Side-chain changes in a minibinder for a Streptomyces primase/polymerase domain protein

The starting design was an 81-residue minibinder that set its first strand and two helices against a largely β-stranded surface of the target, a DNA primase/polymerase bifunctional N-terminal domain-containing protein from Streptomyces.

Target sequence: MYEKIANPWLPTWIPDAGHALRHAGIHFDAVRMKGAQAERTAAELLLRTHFDAGPIIRELTGERYLYFLLPPQTATAHRWPPGVRTLTRAVGYSAYVGVPALTGVTWPLDWRSVPTEEVPFVEGELLSDVVARCSAGGPRSARPT

Starting design: NDDGEPRLVFKVMYLGDQEFEEKATIRSDKEAFEVLRKGLRLFIKHYEKILKNGEPSDLTPEQLKQMIKFLKTLLANVDES

The binder's first strand ran beside target Tyr93, Ser94 and Tyr96. Its first helix lay against target Leu21 and Tyr96, and its second covered target His19 to Leu21 and the loop residues Trp107 and Pro108. All structures and effects on binding were computed, not measured, and may be mistaken.

1. L36A shortened a leucine in the binder's first helix that touched target Leu21 and Tyr96. The prediction was essentially unchanged, and the starting design remained the baseline. Ala36 kept only the Tyr96 contact, suggesting that reaching Leu21 from here was dispensable.

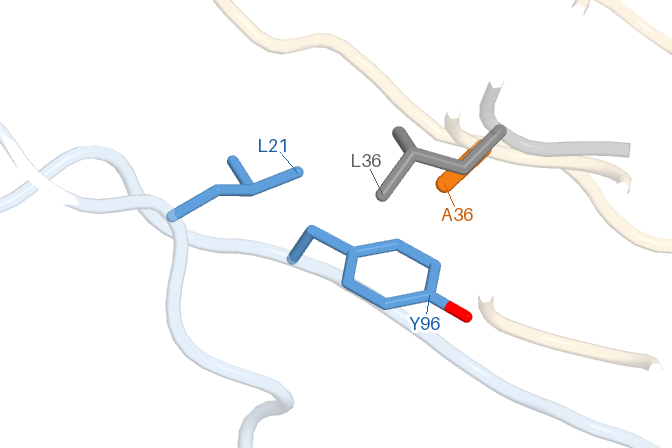
L36A beside target Leu21 and Tyr96, with the old side chain gray, the new one orange and target residues blue. The close-ups each come from a single predicted structure, whose polar contacts are dashed; the text goes by what most predictions agree on, which may be fewer bonds.

2. F10K and K11V altered the first strand, where Phe10 rested on target Tyr96 and Lys11 lay near the like-charged target Arg32 and Arg85. The modelled interface improved greatly, and this design became the baseline. In a shifted pose, Lys10 packed against target Tyr93 and formed backbone hydrogen bonds with Gly92 and Ser94, while binder Val11 took over Tyr96 and binder Val12 also paired with Ser94. Better strand pairing and relief of charge repulsion probably helped, though neither change could be credited alone.

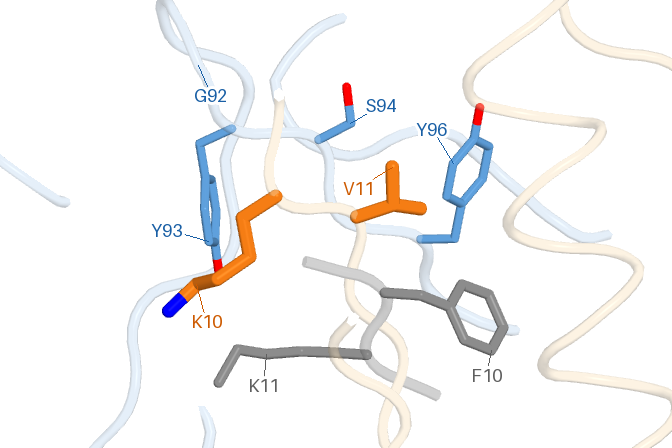
F10K and K11V near target Gly92, Tyr93, Ser94 and Tyr96, with the old binder laid onto the new pose.

3. M67Q and F70L changed the second helix, where Met67 touched target Trp107 and Pro108, and Phe70 touched target His19, Pro108 and Leu109. The design came out level with the baseline and was not kept. Gln67 retained Pro108, while Leu70 only grazed target Gly18, His19 and Val105. New backbone bonds from binder Tyr14 to target Tyr96 and Gly98 may have offset the lost packing.

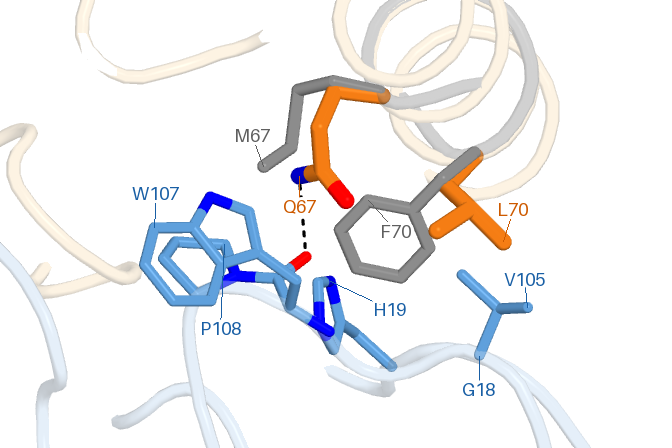
M67Q and F70L near target His19, Trp107 and Pro108, with the old binder laid onto the new pose.

4. V9S replaced a first-strand valine lying against target Gly92, Tyr93 and Ser94. The modelled interface held steady, and the baseline stood. Ser9 touched only Gly92, so the valine's wider packing seemed to contribute little.

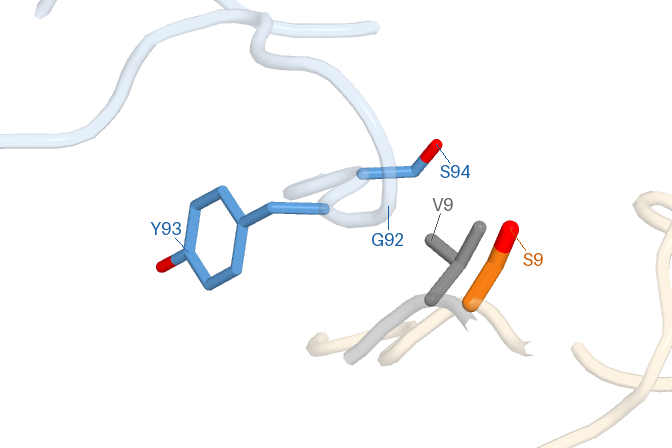
V9S beside target Gly92, Tyr93 and Ser94.

5. E80R reversed the charge of a residue in the binder's tail that just brushed target Arg22. No appreciable effect was predicted, and the change was dropped. Arg80 brought a like charge near Arg22, which a flexible tail could presumably accommodate.

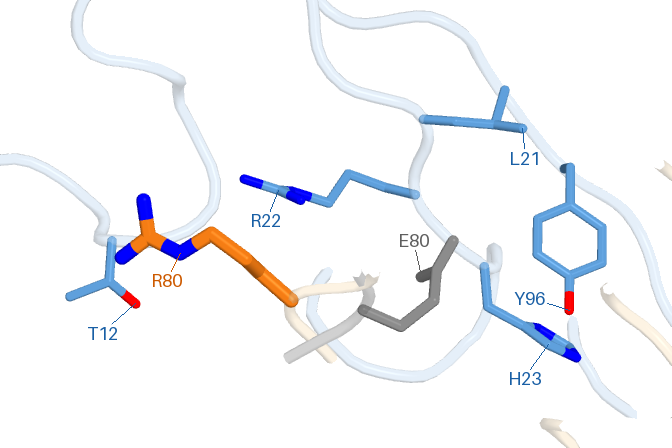
E80R near target Leu21, Arg22 and His23.

6. Y14P replaced a first-strand tyrosine that packed against target Arg32, Arg85 and Leu87, hydrogen-bonded to Arg85, and bonded through its backbone to target Tyr67. This design came out behind in the prediction and was set aside. Pro14 touched target Leu21 and Val97 instead, and binder Lys10 lost its backbone bond to target Gly92. Proline, rigid and lacking an amide hydrogen, probably disturbed the strand.

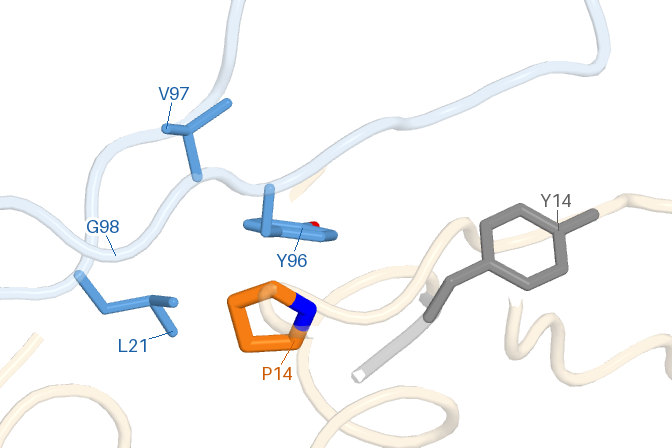
Y14P near target Leu21, Tyr96, Val97 and Gly98, with the old binder laid onto the new pose.

7. L36A was made on the baseline carrying F10K and K11V, where Leu36 still touched target Leu21 and Tyr96. The change was predicted to stabilize the complex and was carried forward. Ala36 kept Tyr96, which binder Met13 now also reached. In the shifted pose, the smaller side chain may have let the strand settle around that ring, which would explain the difference from design 1.

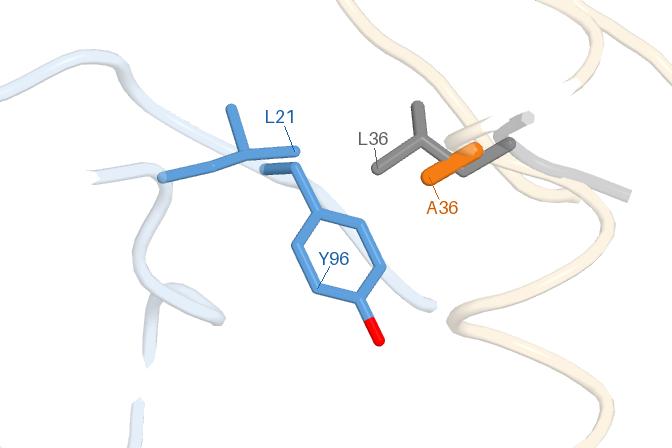
L36A beside target Leu21 and Tyr96.

8. L8E put an acid in place of a first-strand leucine that scarcely reached target Gly92. The prediction hardly moved, and leucine stayed. Glu8 was equally peripheral, and a new salt bridge between binder Glu19 and target Arg85 brought no evident benefit.

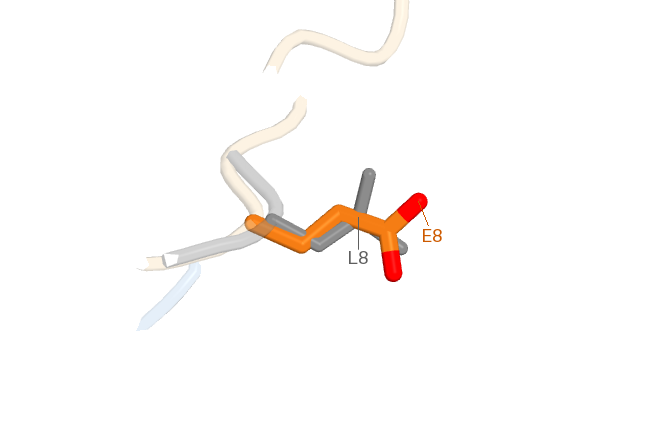
L8E, with no target residue close enough to be drawn.

9. A36F enlarged the first-helix alanine that sat on target Tyr96. The modelled interface deteriorated sharply, so alanine was retained. Phe36 reached both Leu21 and Tyr96 on the target, but binder Val11 lost Tyr96 and binder Met13 lost both. The ring apparently crowded the strand off this patch.

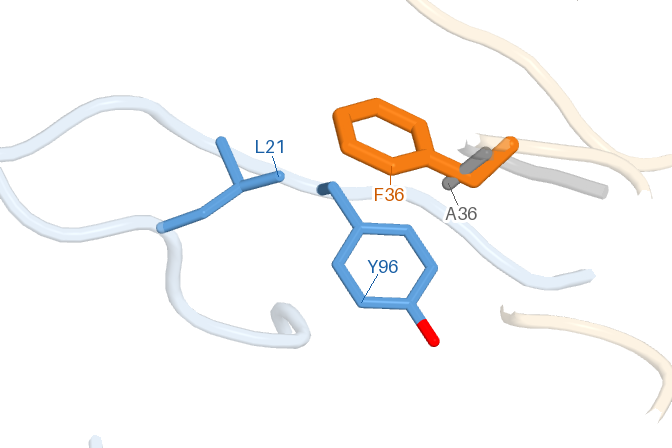
A36F beside target Leu21 and Tyr96.

10. F70N exchanged the second-helix ring lying on target His19, Pro108 and Leu109 for a small amide. It was predicted to destabilize the complex and was not adopted. Asn70 kept His19 and hydrogen-bonded to the backbone of target Trp107, but lost Pro108 and Leu109. Since leucine had been tolerated in design 3, alongside M67Q, hydrophobic character probably mattered more than the ring itself.

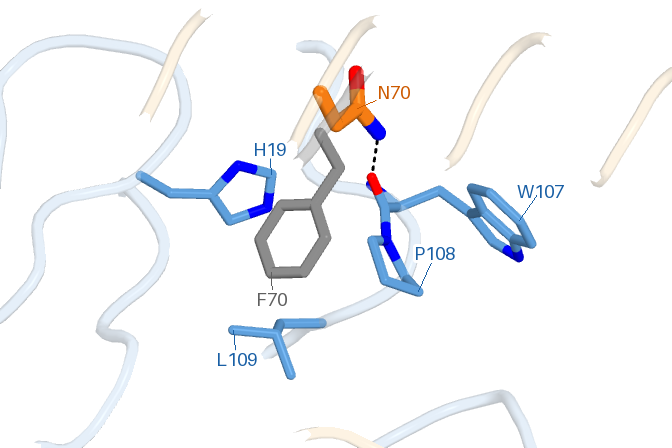
F70N among target His19, Trp107, Pro108 and Leu109.

11. V11Q placed a longer, polar side chain where the binder's valine touched target Tyr96. The design fell behind in the prediction, leaving the baseline intact. Gln11 packed against target Ser94 and Tyr96 and hydrogen-bonded to the latter, while binder Phe33 lost its packing and backbone bond to Tyr96. Glutamine seemed to compete with the first helix for that tyrosine.

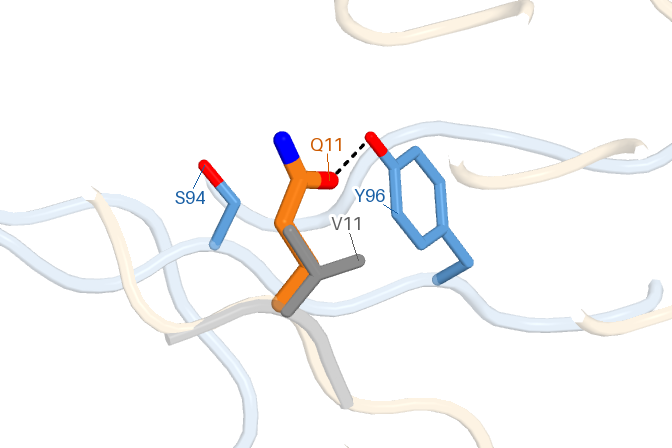
V11Q beside target Ser94 and Tyr96.

12. Q63R added a charge at a second-helix glutamine resting on target Trp107. The modelled interface was about as good as before, and the baseline stayed. Arg63 lay on the same ring, probably because either side chain could offer it a stretch of methylene groups.

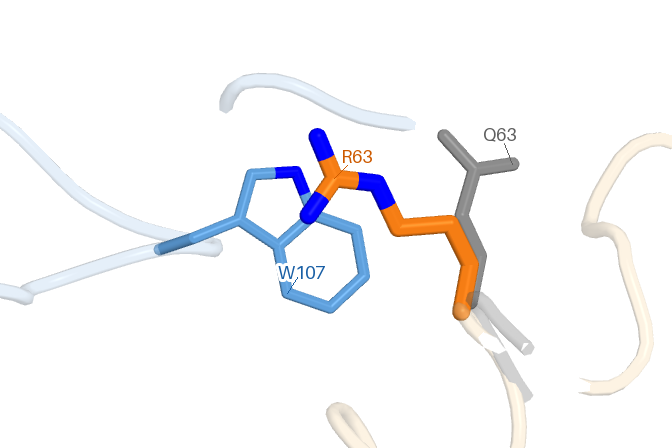
Q63R beside target Trp107.

13. F33A trimmed a first-helix phenylalanine that packed against target Tyr96 and bonded to it through the backbone. The design came out ahead in the prediction and became the baseline. Ala33 kept only the hydrogen bond. Elsewhere, binder Asp29 met target His23, and target Leu21 gained backbone pairing with binder Asn77 and packing from binder Val78. Removing bulk likely let the helix and tail sit closer to the target.

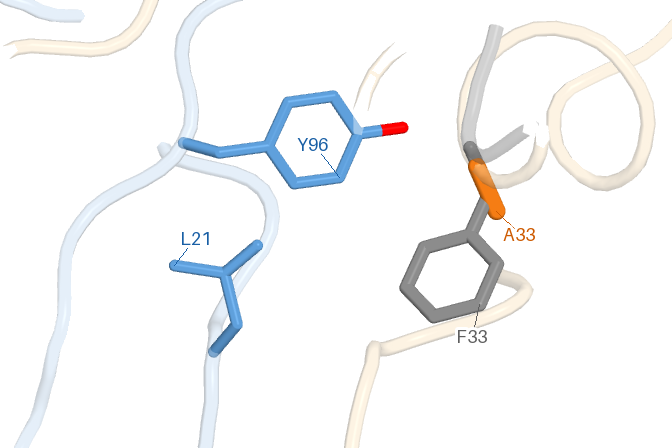
F33A near target Leu21 and Tyr96.

14. K10L removed the charge from a first-strand residue that paired with target Gly92 and Ser94 and leaned on Tyr93. The predicted effect was neutral, and lysine was retained. Leu10 made the same contacts, suggesting that the backbone mattered more here than the charge.

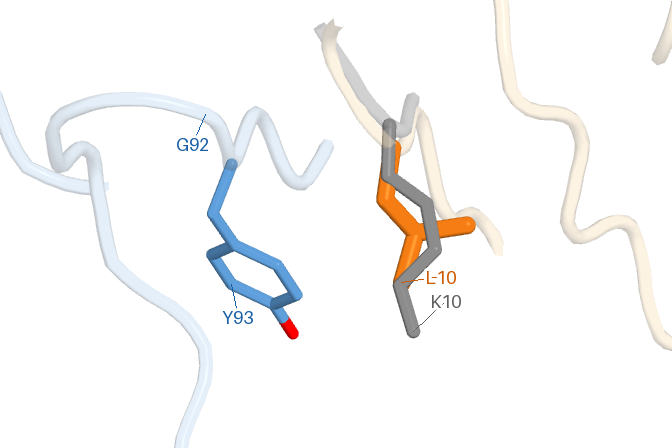
K10L beside target Gly92 and Tyr93.

15. Y14L and S81R were made together. Binder Tyr14 touched target Arg32, Tyr67, Arg85 and Leu87, while the terminal Ser81 skimmed target Ile26. The pair roughly matched the baseline in the prediction and was not kept. Leu14 lost Leu87 and the hydrogen bond to Arg85, but preserved packing on both arginines and the backbone bond to Tyr67. Binder Arg81 packed against Ile26 and made a backbone bond to target His23, perhaps compensating.

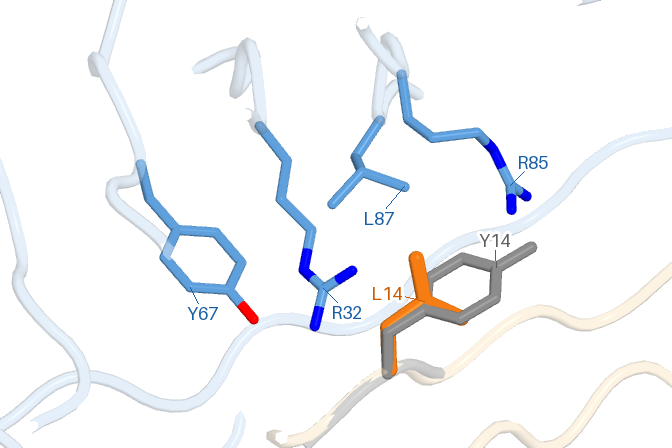
Y14L among target Arg32, Tyr67, Arg85 and Leu87.

16. D79Q neutralized a tail aspartate that packed and formed a salt bridge with target Arg22, and bonded to the backbones of target Leu21 and His23. Predicted stability stayed about the same, and aspartate remained. Gln79 kept everything except the salt bridge, which therefore appeared dispensable.

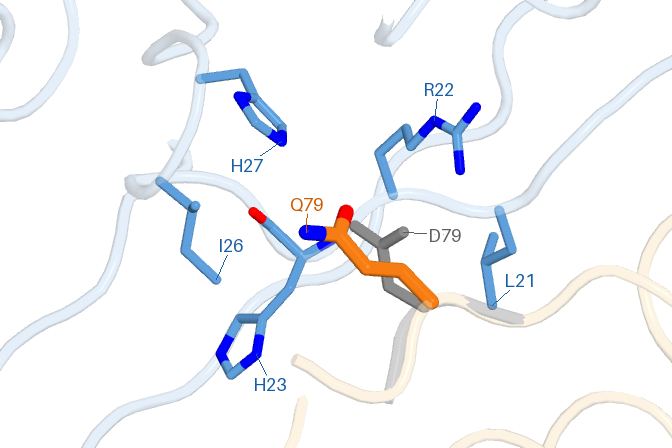
D79Q beside target Leu21, Arg22 and His23.

17. A36Y introduced a phenol ring where the first-helix alanine touched target Tyr96. The change was predicted to destabilize the complex severely and was discarded. Tyr36 packed against target Ser94, Ala95 and Tyr96 and hydrogen-bonded to the first two, but binder Val11 and Ala33 lost their contacts with Tyr96. As with phenylalanine, bulk here seemed to displace more valuable interactions than it added.

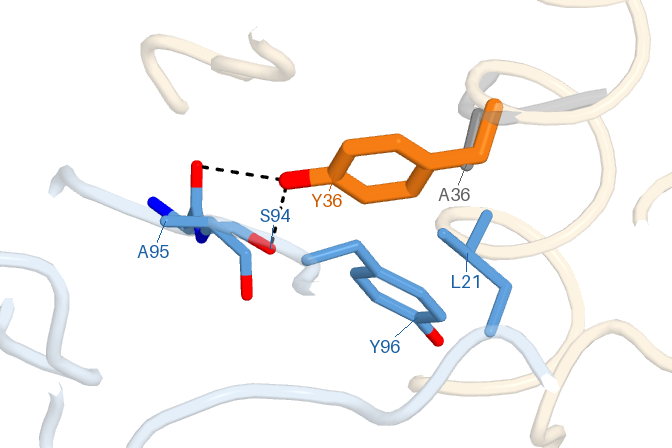
A36Y near target Leu21, Ser94, Ala95 and Tyr96.

The best overall was design 13, which carried F10K, K11V, F33A and L36A and came out far ahead of the start, with a confidently predicted interface.

Final design: NDDGEPRLVKVVMYLGDQEFEEKATIRSDKEAAEVARKGLRLFIKHYEKILKNGEPSDLTPEQLKQMIKFLKTLLANVDES

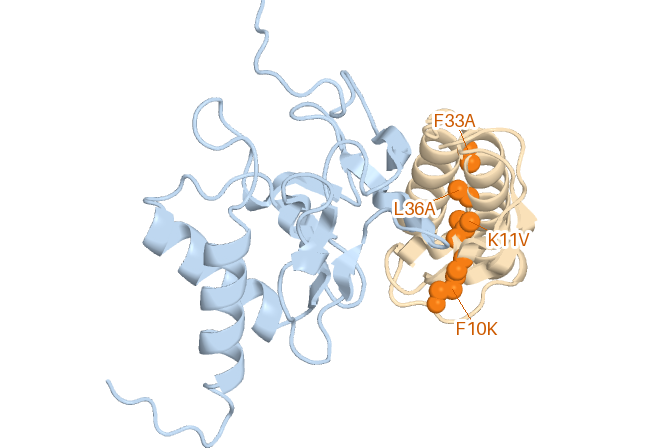
The final complex, with the target pale blue, the binder pale orange and side chains that differ from the start as orange spheres.

The predictions favored a binder whose strand paired with target Gly92, Ser94 and Tyr96 through the backbone at positions 10 and 12. Around target Tyr96 they preferred compact, nonpolar side chains: valine at binder position 11 and alanine at 33 and 36. Binder position 14 suited tyrosine and apparently leucine against target Arg32 and Arg85, and position 70 suited a hydrophobic residue facing target His19 and Pro108. The tail paired with target Leu21 through the backbone at positions 77 and 79, while charge mattered little at binder positions 8, 10, 63, 79 and 80. The predictions argued against aromatic bulk at 33 and especially 36, proline at 14, glutamine at 11 and asparagine at 70, even where such residues made new contacts of their own.